User: The target is a bacterial PadR family transcriptional regulator.

Target sequence: MKKEPAGKADVLQGTLILLVLRTLNALGPLHGYGIARRIEQISEELLQLNQGTLYPALLRMEQEGWIASEWGASEKNRKAKFYSITASGRRQLARETEDWRRMASTIDRFLGAIPDNLAKDVS

Starting nanobody sequence: EVQLAESGGGLVEPGGSLRLSCAASGRISSIVKMGWGRQAPGKQRELVATISSEGMLYYVDSVKGRFTISRDNAKNTVYLQMNSLKPEDTAVYYCNALRESDSGIYPLSWGQGTQVTVSS

Predicted complex (target, then binder):
């Protein structure tokens, strides 16, 4: 059916940075599981974010200086690495947001300027 | 479901100090983090400082060394001691709380806000 997902979709690699920075900017420091769960919740479970995808991105983002990490305790008294957005990360968030809006606007122009011809001659 | 009540705002000269308070009530058992955000005229609201239930602290770079967040667990109250205030700190300051349950992490709950004005 048109609205029902066939299953969870993987997060596009280029958008993961935006989603993580937005989440941390909005909620403050979170551990990795919290970041993943929040992204999955906002997407209504359409997006799937596993540890093999998220943690390499977090490492790269930390190397770029966009986020920082600190060891702390979770509610269940377990050690967890908590991530927070930095000033550099907020600047990157602004750039990623603008890039996304430009891309979305561009795609919308193509969809409006080029009619859907998958059902050619059926109308 | 969670009510947050801020107090302590006011008018102060550059270099001055203010202490903000925020008391949480209602369904406070799910709160895992409390903090402060601020919104200057014409700008987006930004987080300023947070403190987790386990005592983990976070500050935005622009306030490090000048602001101190603390918590009174018995009163379920957080404080923001703001020292060396600058005109750039002028904003409405909002208390916030982050809740977490088995189903996930929820959007921040926000208080009504208290005005801080640093005259220049």
């Amino acid at each position: 059916m048109k609205k029902e997902p066939a299953g969870k979709a993987d997060v596009l690699q280029g958008t993961l940075i935006l989603l993580v920075l937005r989440t941390l900017n909005a909620l403050g420091p979170l551990h990795g599981y919290g970041i993943a769960r929040r992204i999955e919740q906002i997407s209504e479970e359409l997006l799937q974010l596993n540890q093999g995808t998220l943690y390499p991105a977090l490492l790269r983002m930390e190397q770029e200086g966009w986020i920082a990490s600190e060891w702390g305790a979770s509610e269940k008294n377990r050690k967890a690495k908590f991530y927070s957005i930095t000033a550099s990360g907020r600047r990157q968030l602004a750039r990623e947001t603008e890039d996304w809006r430009r891309m979305a606007s561009t795609i919308d122009r193509f969809l409006g300027a080029i009619p859907d011809n998958l059902a050619k001659d059926v109308s | 479901e969670v009510q947050l009540a801020e107090s302590g705002g006011g008018l102060v000269e550059p270099g001055g100090s203010l202490r903000l308070s925020c008391a949480a009530s209602g369904r406070i058992s799910s709160i895992v983090k409390m903090g402060w955000g601020r919104q200057a005229p014409g700008k987006q609201r930004e987080l300023v400082a947070t403190i987790s239930s386990e005592g983990m602290l976070y500050y935005v770079d622009s306030v490090k060394g000048r602001f101190t967040i603390s918590r009174d667990n018995a009163k379920n109250t957080v404080y923001l001691q703001m020292n060396s205030l600058k005109p750039e700190d002028t904003a409405v300051y909002y208390c916030n709380a982050l809740r977490e349950s088995d189903s996930g992490i929820y959007p921040l709950s926000w208080g009504q806000g208290t005005q801080v004005t640093v005259s220049s």

Reply: All structures and binding effects described here are predicted, not measured.

User: Numbering each chain sequentially, what happens when the binder changes lysine 33 to asparagine, leucine 57 to asparagine and glycine 104 to arginine?

Reply: This step is computed to be strongly unfavorable, so the starting design remains the baseline. Lys33 in CDR1 hydrogen-bonds to the backbone of target Leu27 and Pro29, while the other two positions contribute little contact. Asparagine may be too short to replace lysine, but the variant has no reliable pose and the three effects cannot be separated.

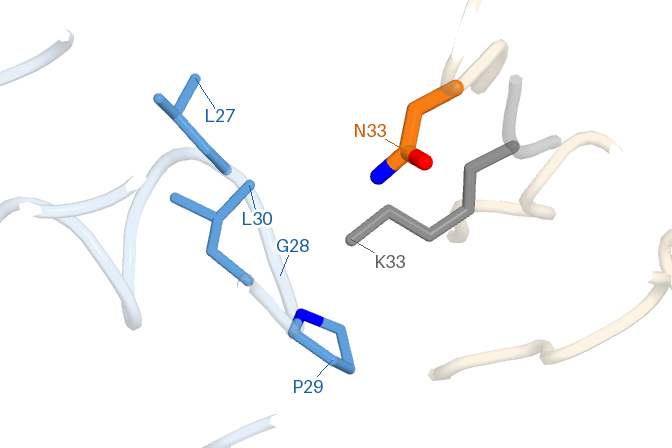
Lysine 33 to asparagine near target Leu27 and Pro29, with the old side chain gray, the new one orange and target residues blue. Only one of the repeated predictions is pictured each time, with dashes for its possible hydrogen bonds; some don't hold up in repeat predictions, and the text doesn't count them.

User: What about leucine 98 to isoleucine in CDR3?

Reply: The substitution is computed to be highly unfavorable. Leu98 only grazes target Leu27 and Leu30, and the variant cannot be placed confidently, so the contacts do not explain the loss.

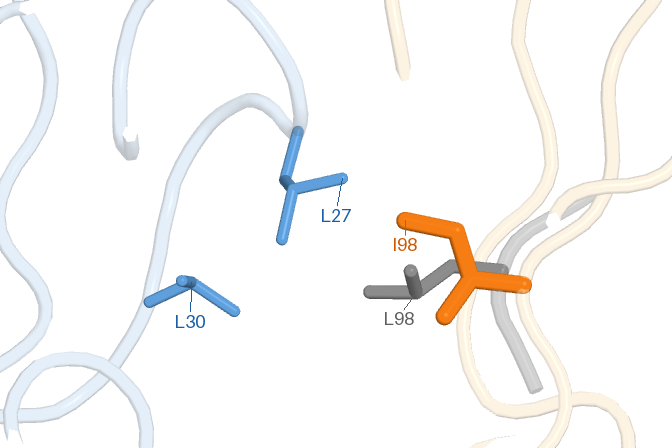
Leucine 98 to isoleucine, overlaid on the baseline pose beside target Leu27 and Leu30.

User: And methionine 56 to phenylalanine in CDR2?

Reply: That is computed to be unfavorable. Met56 rests against target Phe82, and a rigid ring may fit there less easily than a flexible chain, though the variant's placement is uncertain.

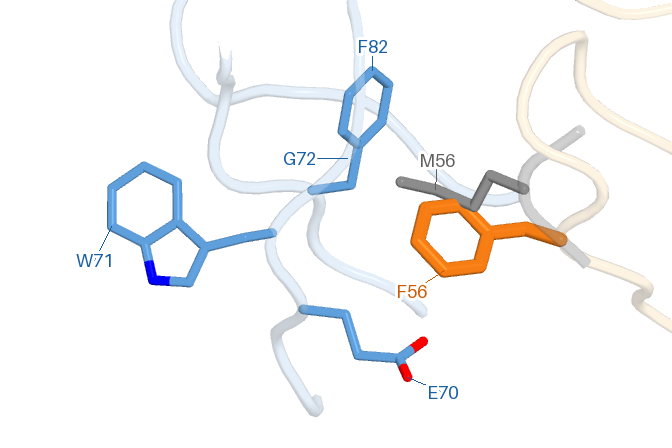
Methionine 56 to phenylalanine near target Glu70 and Phe82.

User: How does tyrosine 58 to arginine fare, also in CDR2?

Reply: It is computed to be very unfavorable. Tyr58 lies against target Pro29 and Ser84 and hydrogen-bonds to Arg90 and the Ile85 backbone. No dependable pose emerges with arginine, which lacks the ring and might repel target Arg90.

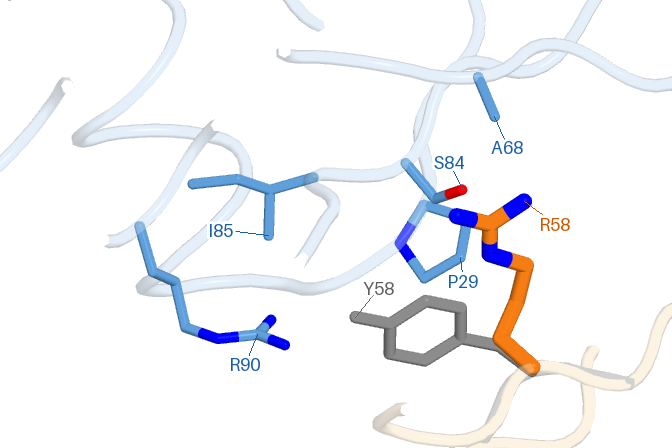
Tyrosine 58 to arginine, overlaid on the baseline pose near target Pro29 and Arg90.

User: What if the step is tyrosine 58 to glutamine?

Reply: This too is computed to be strongly unfavorable, with no clear binding arrangement. Glutamine is neutral and can hydrogen-bond, which suggests that polar groups alone cannot replace the ring's packing against target Pro29 and Ser84.

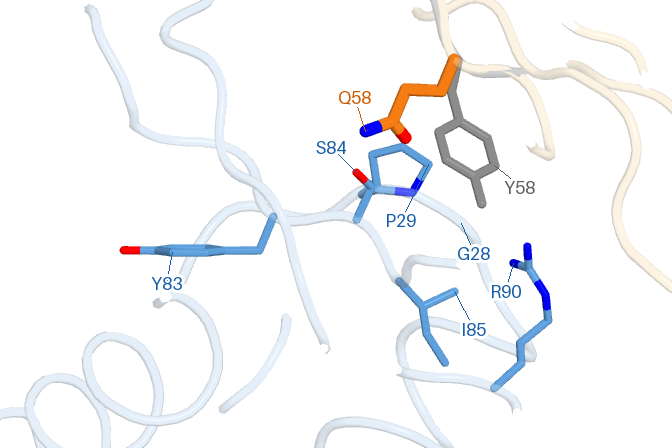
Tyrosine 58 to glutamine, superimposed on the baseline pose near target Pro29, Ser84 and Ile85.

User: And tyrosine 58 to aspartate?

Reply: Aspartate is computed to be highly unfavorable. It could in principle pair with target Arg90, but no trustworthy pose supports that. It is probably too short to cover tyrosine's contacts.

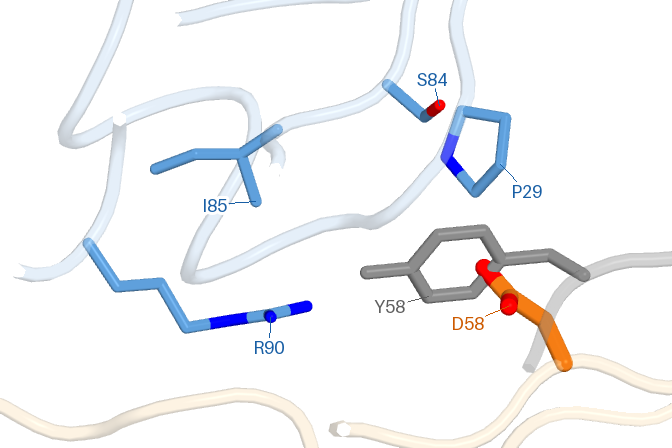
Tyrosine 58 to aspartate beside target Ser84, Ile85 and Arg90.

User: What does tyrosine 58 to valine do?

Reply: The effect is computed to be very unfavorable, and the pose is unresolved. Valine is hydrophobic, but has neither tyrosine's reach nor a hydroxyl for hydrogen bonding, and both plausibly matter here.

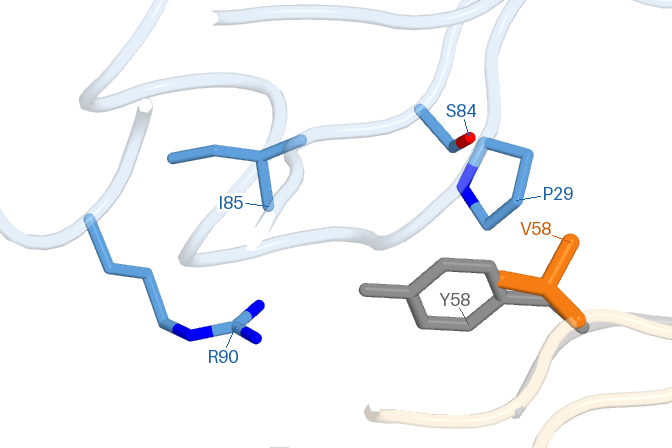
Tyrosine 58 to valine, overlaid on the baseline pose near target Pro29 and Ser84.

User: How about methionine 56 to leucine in the binder?

Reply: It is computed to be about neutral, so the baseline keeps methionine. Leu56 preserves the contact with target Phe82 and adds one with Pro29, without evident benefit. The site seems to accept an aliphatic chain more readily than a ring.

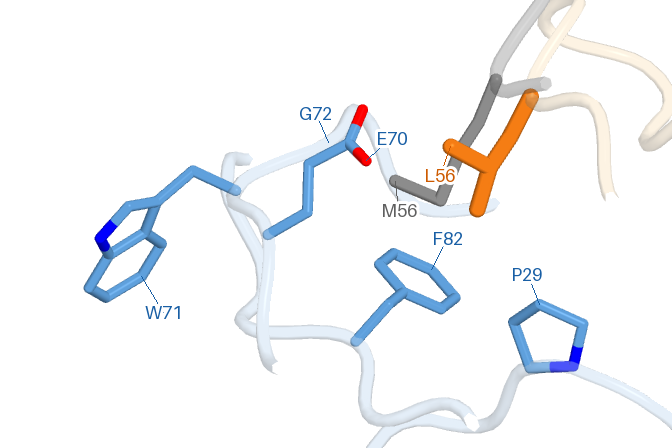
Methionine 56 to leucine near target Pro29 and Phe82.

User: What follows from leucine 108 to glycine in CDR3?

Reply: This step is computed to be strongly unfavorable. Leu108 makes a hydrophobic contact with target Leu27. Glycine removes that side chain and may loosen the loop, and the variant has no convincing pose.

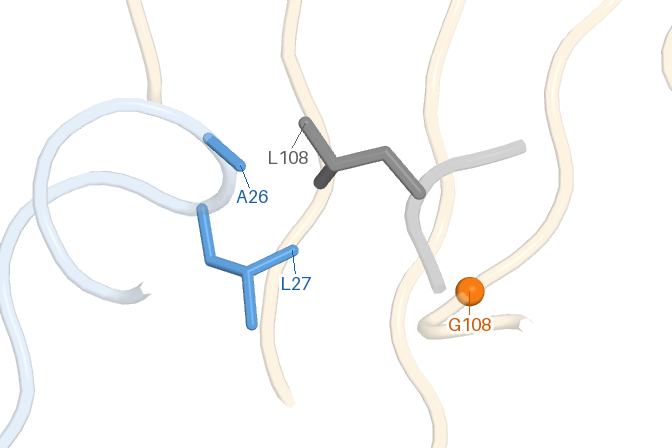
Leucine 108 to glycine beside target Ala26 and Leu27.

User: And next door, proline 107 to glutamine?

Reply: The substitution is computed to be favorable and enters the baseline. Pro107 sits against target Arg38, whereas Gln107 makes no lasting target contact. Instead, binder Tyr106 now settles against target Leu30, Gly34 and Arg38, while binder Ile105 gives up its packing on Gly34 and its backbone hydrogen bond to Gln41. Removing proline's backbone constraint may let the loop present its tyrosine better.

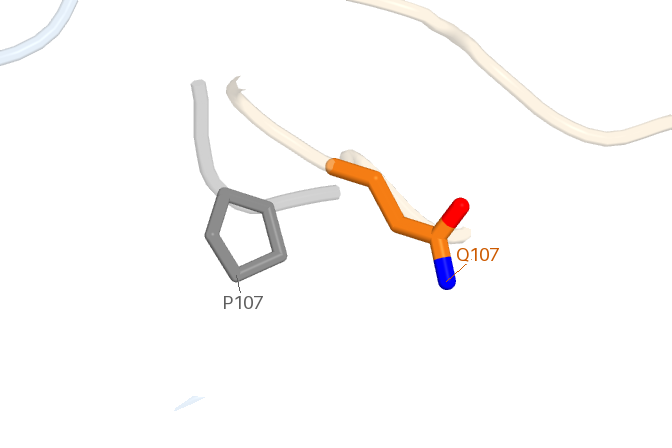
Proline 107 to glutamine, with the earlier binder superimposed on the new pose.

User: From that baseline, what about threonine 50 to tyrosine, methionine 56 to tyrosine and glycine 104 to tyrosine?

Reply: Together they are computed to be very unfavorable. In the baseline, Thr50 and Gly104 just brush target Pro29 and Arg37 respectively, and Met56 meets target Phe82. Three added rings may crowd the interface, but there is no reliable pose, and none can be blamed individually.

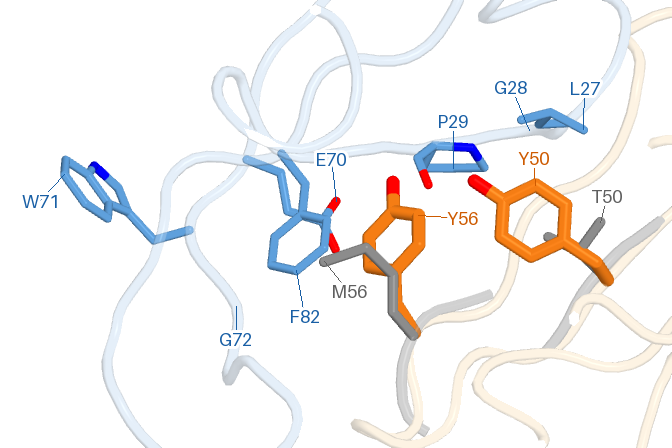
Methionine 56 to tyrosine and threonine 50 to tyrosine, overlaid on the baseline pose near target Pro29 and Phe82.

User: What if CDR3 changes leucine 98 to alanine, serine 103 to tyrosine and tyrosine 106 to tryptophan?

Reply: The combination is computed to be highly unfavorable. Baseline Leu98 now packs against target Leu27, and Ser103 skims target Arg37. Besides its packing, Tyr106 makes backbone hydrogen bonds to target Arg38 and Gln41. Shrinking one packing residue and enlarging another could spoil the fit, but the pose is uncertain and no single cause is isolated.

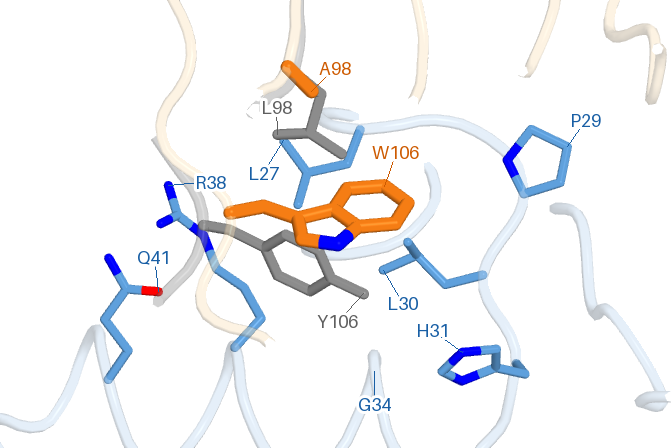
Tyrosine 106 to tryptophan and leucine 98 to alanine, overlaid on the baseline pose near target Leu27, Leu30 and Arg38.

User: How does the binder fare with glutamate 54 to arginine, glycine 104 to aspartate and isoleucine 105 to asparagine?

Reply: This set is computed to be favorable, and all three join the baseline. In CDR2, Arg54 keeps glutamate's contact with target Ala73 and adds packing and a hydrogen bond with Asn77. Positions 104 and 105 previously made only glancing contact. Now Asp104 hydrogen-bonds to target Tyr33, while Asn105 hydrogen-bonds to target Arg37 and leans on Gln41.

Elsewhere, binder Lys33 gains a hydrogen bond to the backbone of target Gly28, and binder Asp61 loses its salt bridge with target Arg90. The new polar contacts plausibly outweigh that loss, though the credit cannot be divided.

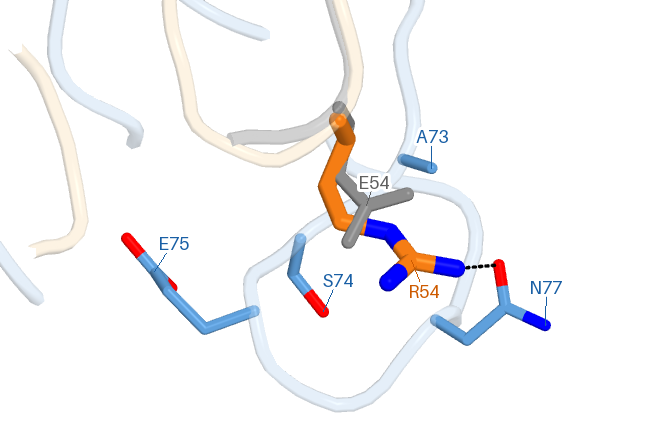
Glutamate 54 to arginine near target Ala73 and Asn77.

User: What about tyrosine 106 to glutamate in CDR3?

Reply: It is computed to be strongly unfavorable, leaving no well-defined pose. Although glutamate could complement target Arg38, it lacks the broad ring that Tyr106 lays against Leu30, Gly34 and Arg38. Packing appears to matter more than charge here.

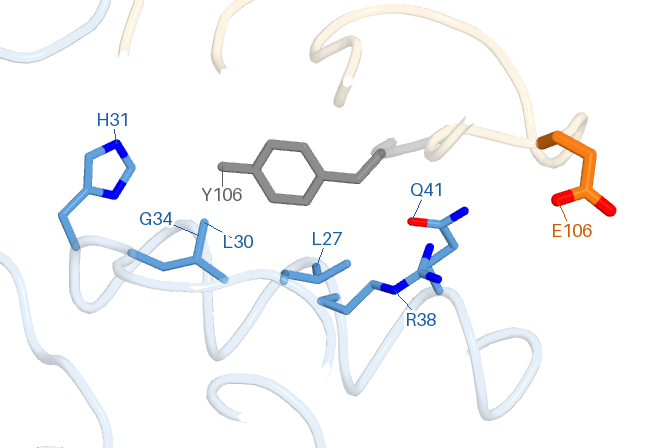
Tyrosine 106 to glutamate, overlaid on the baseline pose near target Leu30, Gly34 and Arg38.

User: And the binder's threonine 50 to isoleucine, arginine 54 to leucine and aspartate 104 to tryptophan?

Reply: These are jointly computed to be very unfavorable. Ile50 loses threonine's faint contact with target Pro29, and Leu54 still meets target Ala73 but no longer Asn77. Trp104 trades the hydrogen bond to target Tyr33 for packing against His31, Arg37 and Lys76. The added bulk apparently fails to compensate for the lost hydrogen bonds, though the individual effects are unknown.

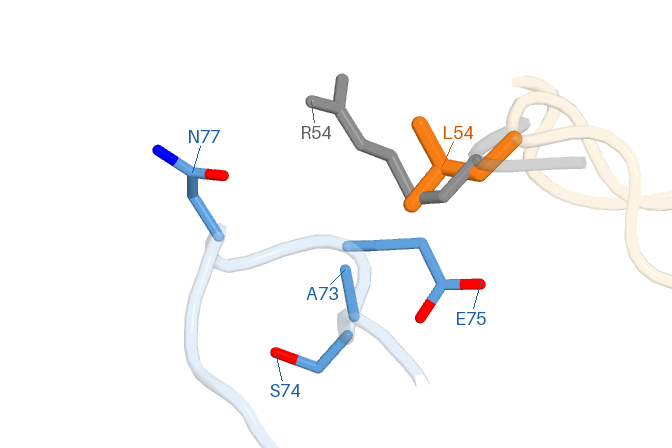
Arginine 54 to leucine beside target Ala73 and Asn77.

User: What happens with tyrosine 58 to glycine in CDR2?

Reply: Glycine is computed to be highly unfavorable. Both hydrogen bonds and the packing against target Ser84 disappear, leaving a trace of contact with Pro29. Binder Leu47 picks up a contact with target Leu27, seemingly too little to compensate.

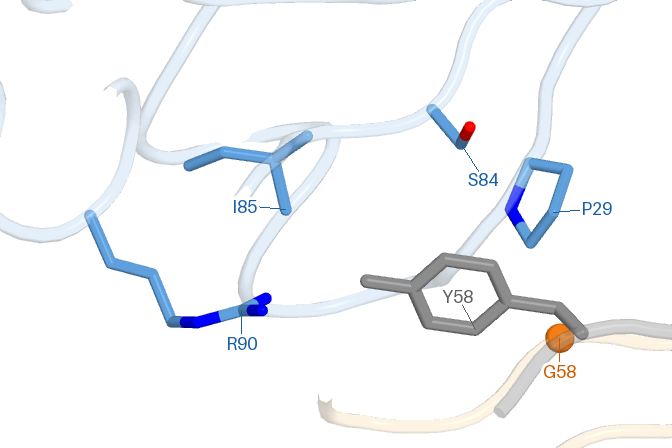
Tyrosine 58 to glycine near target Pro29, Ser84, Ile85 and Arg90.

User: Which design is best overall, and what does this target want from a binder?

Reply: The best carries glutamate 54 to arginine, glycine 104 to aspartate, isoleucine 105 to asparagine and proline 107 to glutamine. It is computed to be far more favorable than the start, with moderate confidence in the predicted interface.

Final sequence: EVQLAESGGGLVEPGGSLRLSCAASGRISSIVKMGWGRQAPGKQRELVATISSRGMLYYVDSVKGRFTISRDNAKNTVYLQMNSLKPEDTAVYYCNALRESDSDNYQLSWGQGTQVTVSS

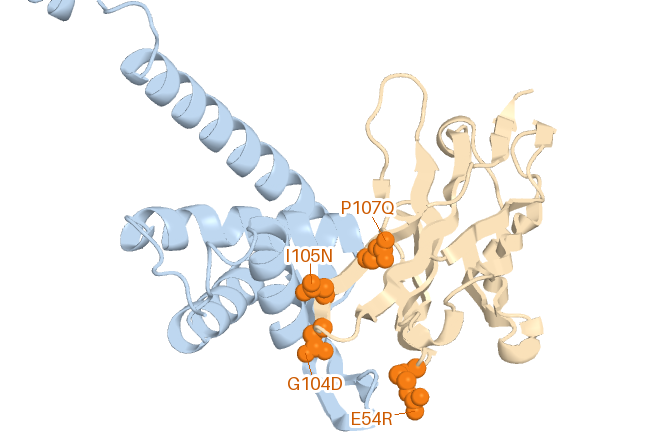
The whole final complex, with the target pale blue, the binder pale orange and side chains that differ from the start as orange spheres.

The predictions favor keeping binder Tyr58, which combines ring packing with hydrogen bonds to target Ile85 and Arg90, and Tyr106, which covers target Leu30, Gly34 and Arg38. They also favor leucines at binder positions 98 and 108 against target Leu27, and methionine or leucine at 56 against target Phe82. Around this core, the preferred design retains Lys33 to reach the target backbone, has glutamine rather than proline at 107, and uses Arg54, Asp104 and Asn105 as a group to hydrogen-bond with target Asn77, Tyr33 and Arg37.

The predictions argue against replacing binder Tyr58, placing phenylalanine at 56 or isoleucine at 98, stripping the side chain from 108, or exchanging the ring at 106 for a negative charge. Bulky residues at 104 also warrant caution, although they appear only in combined substitutions.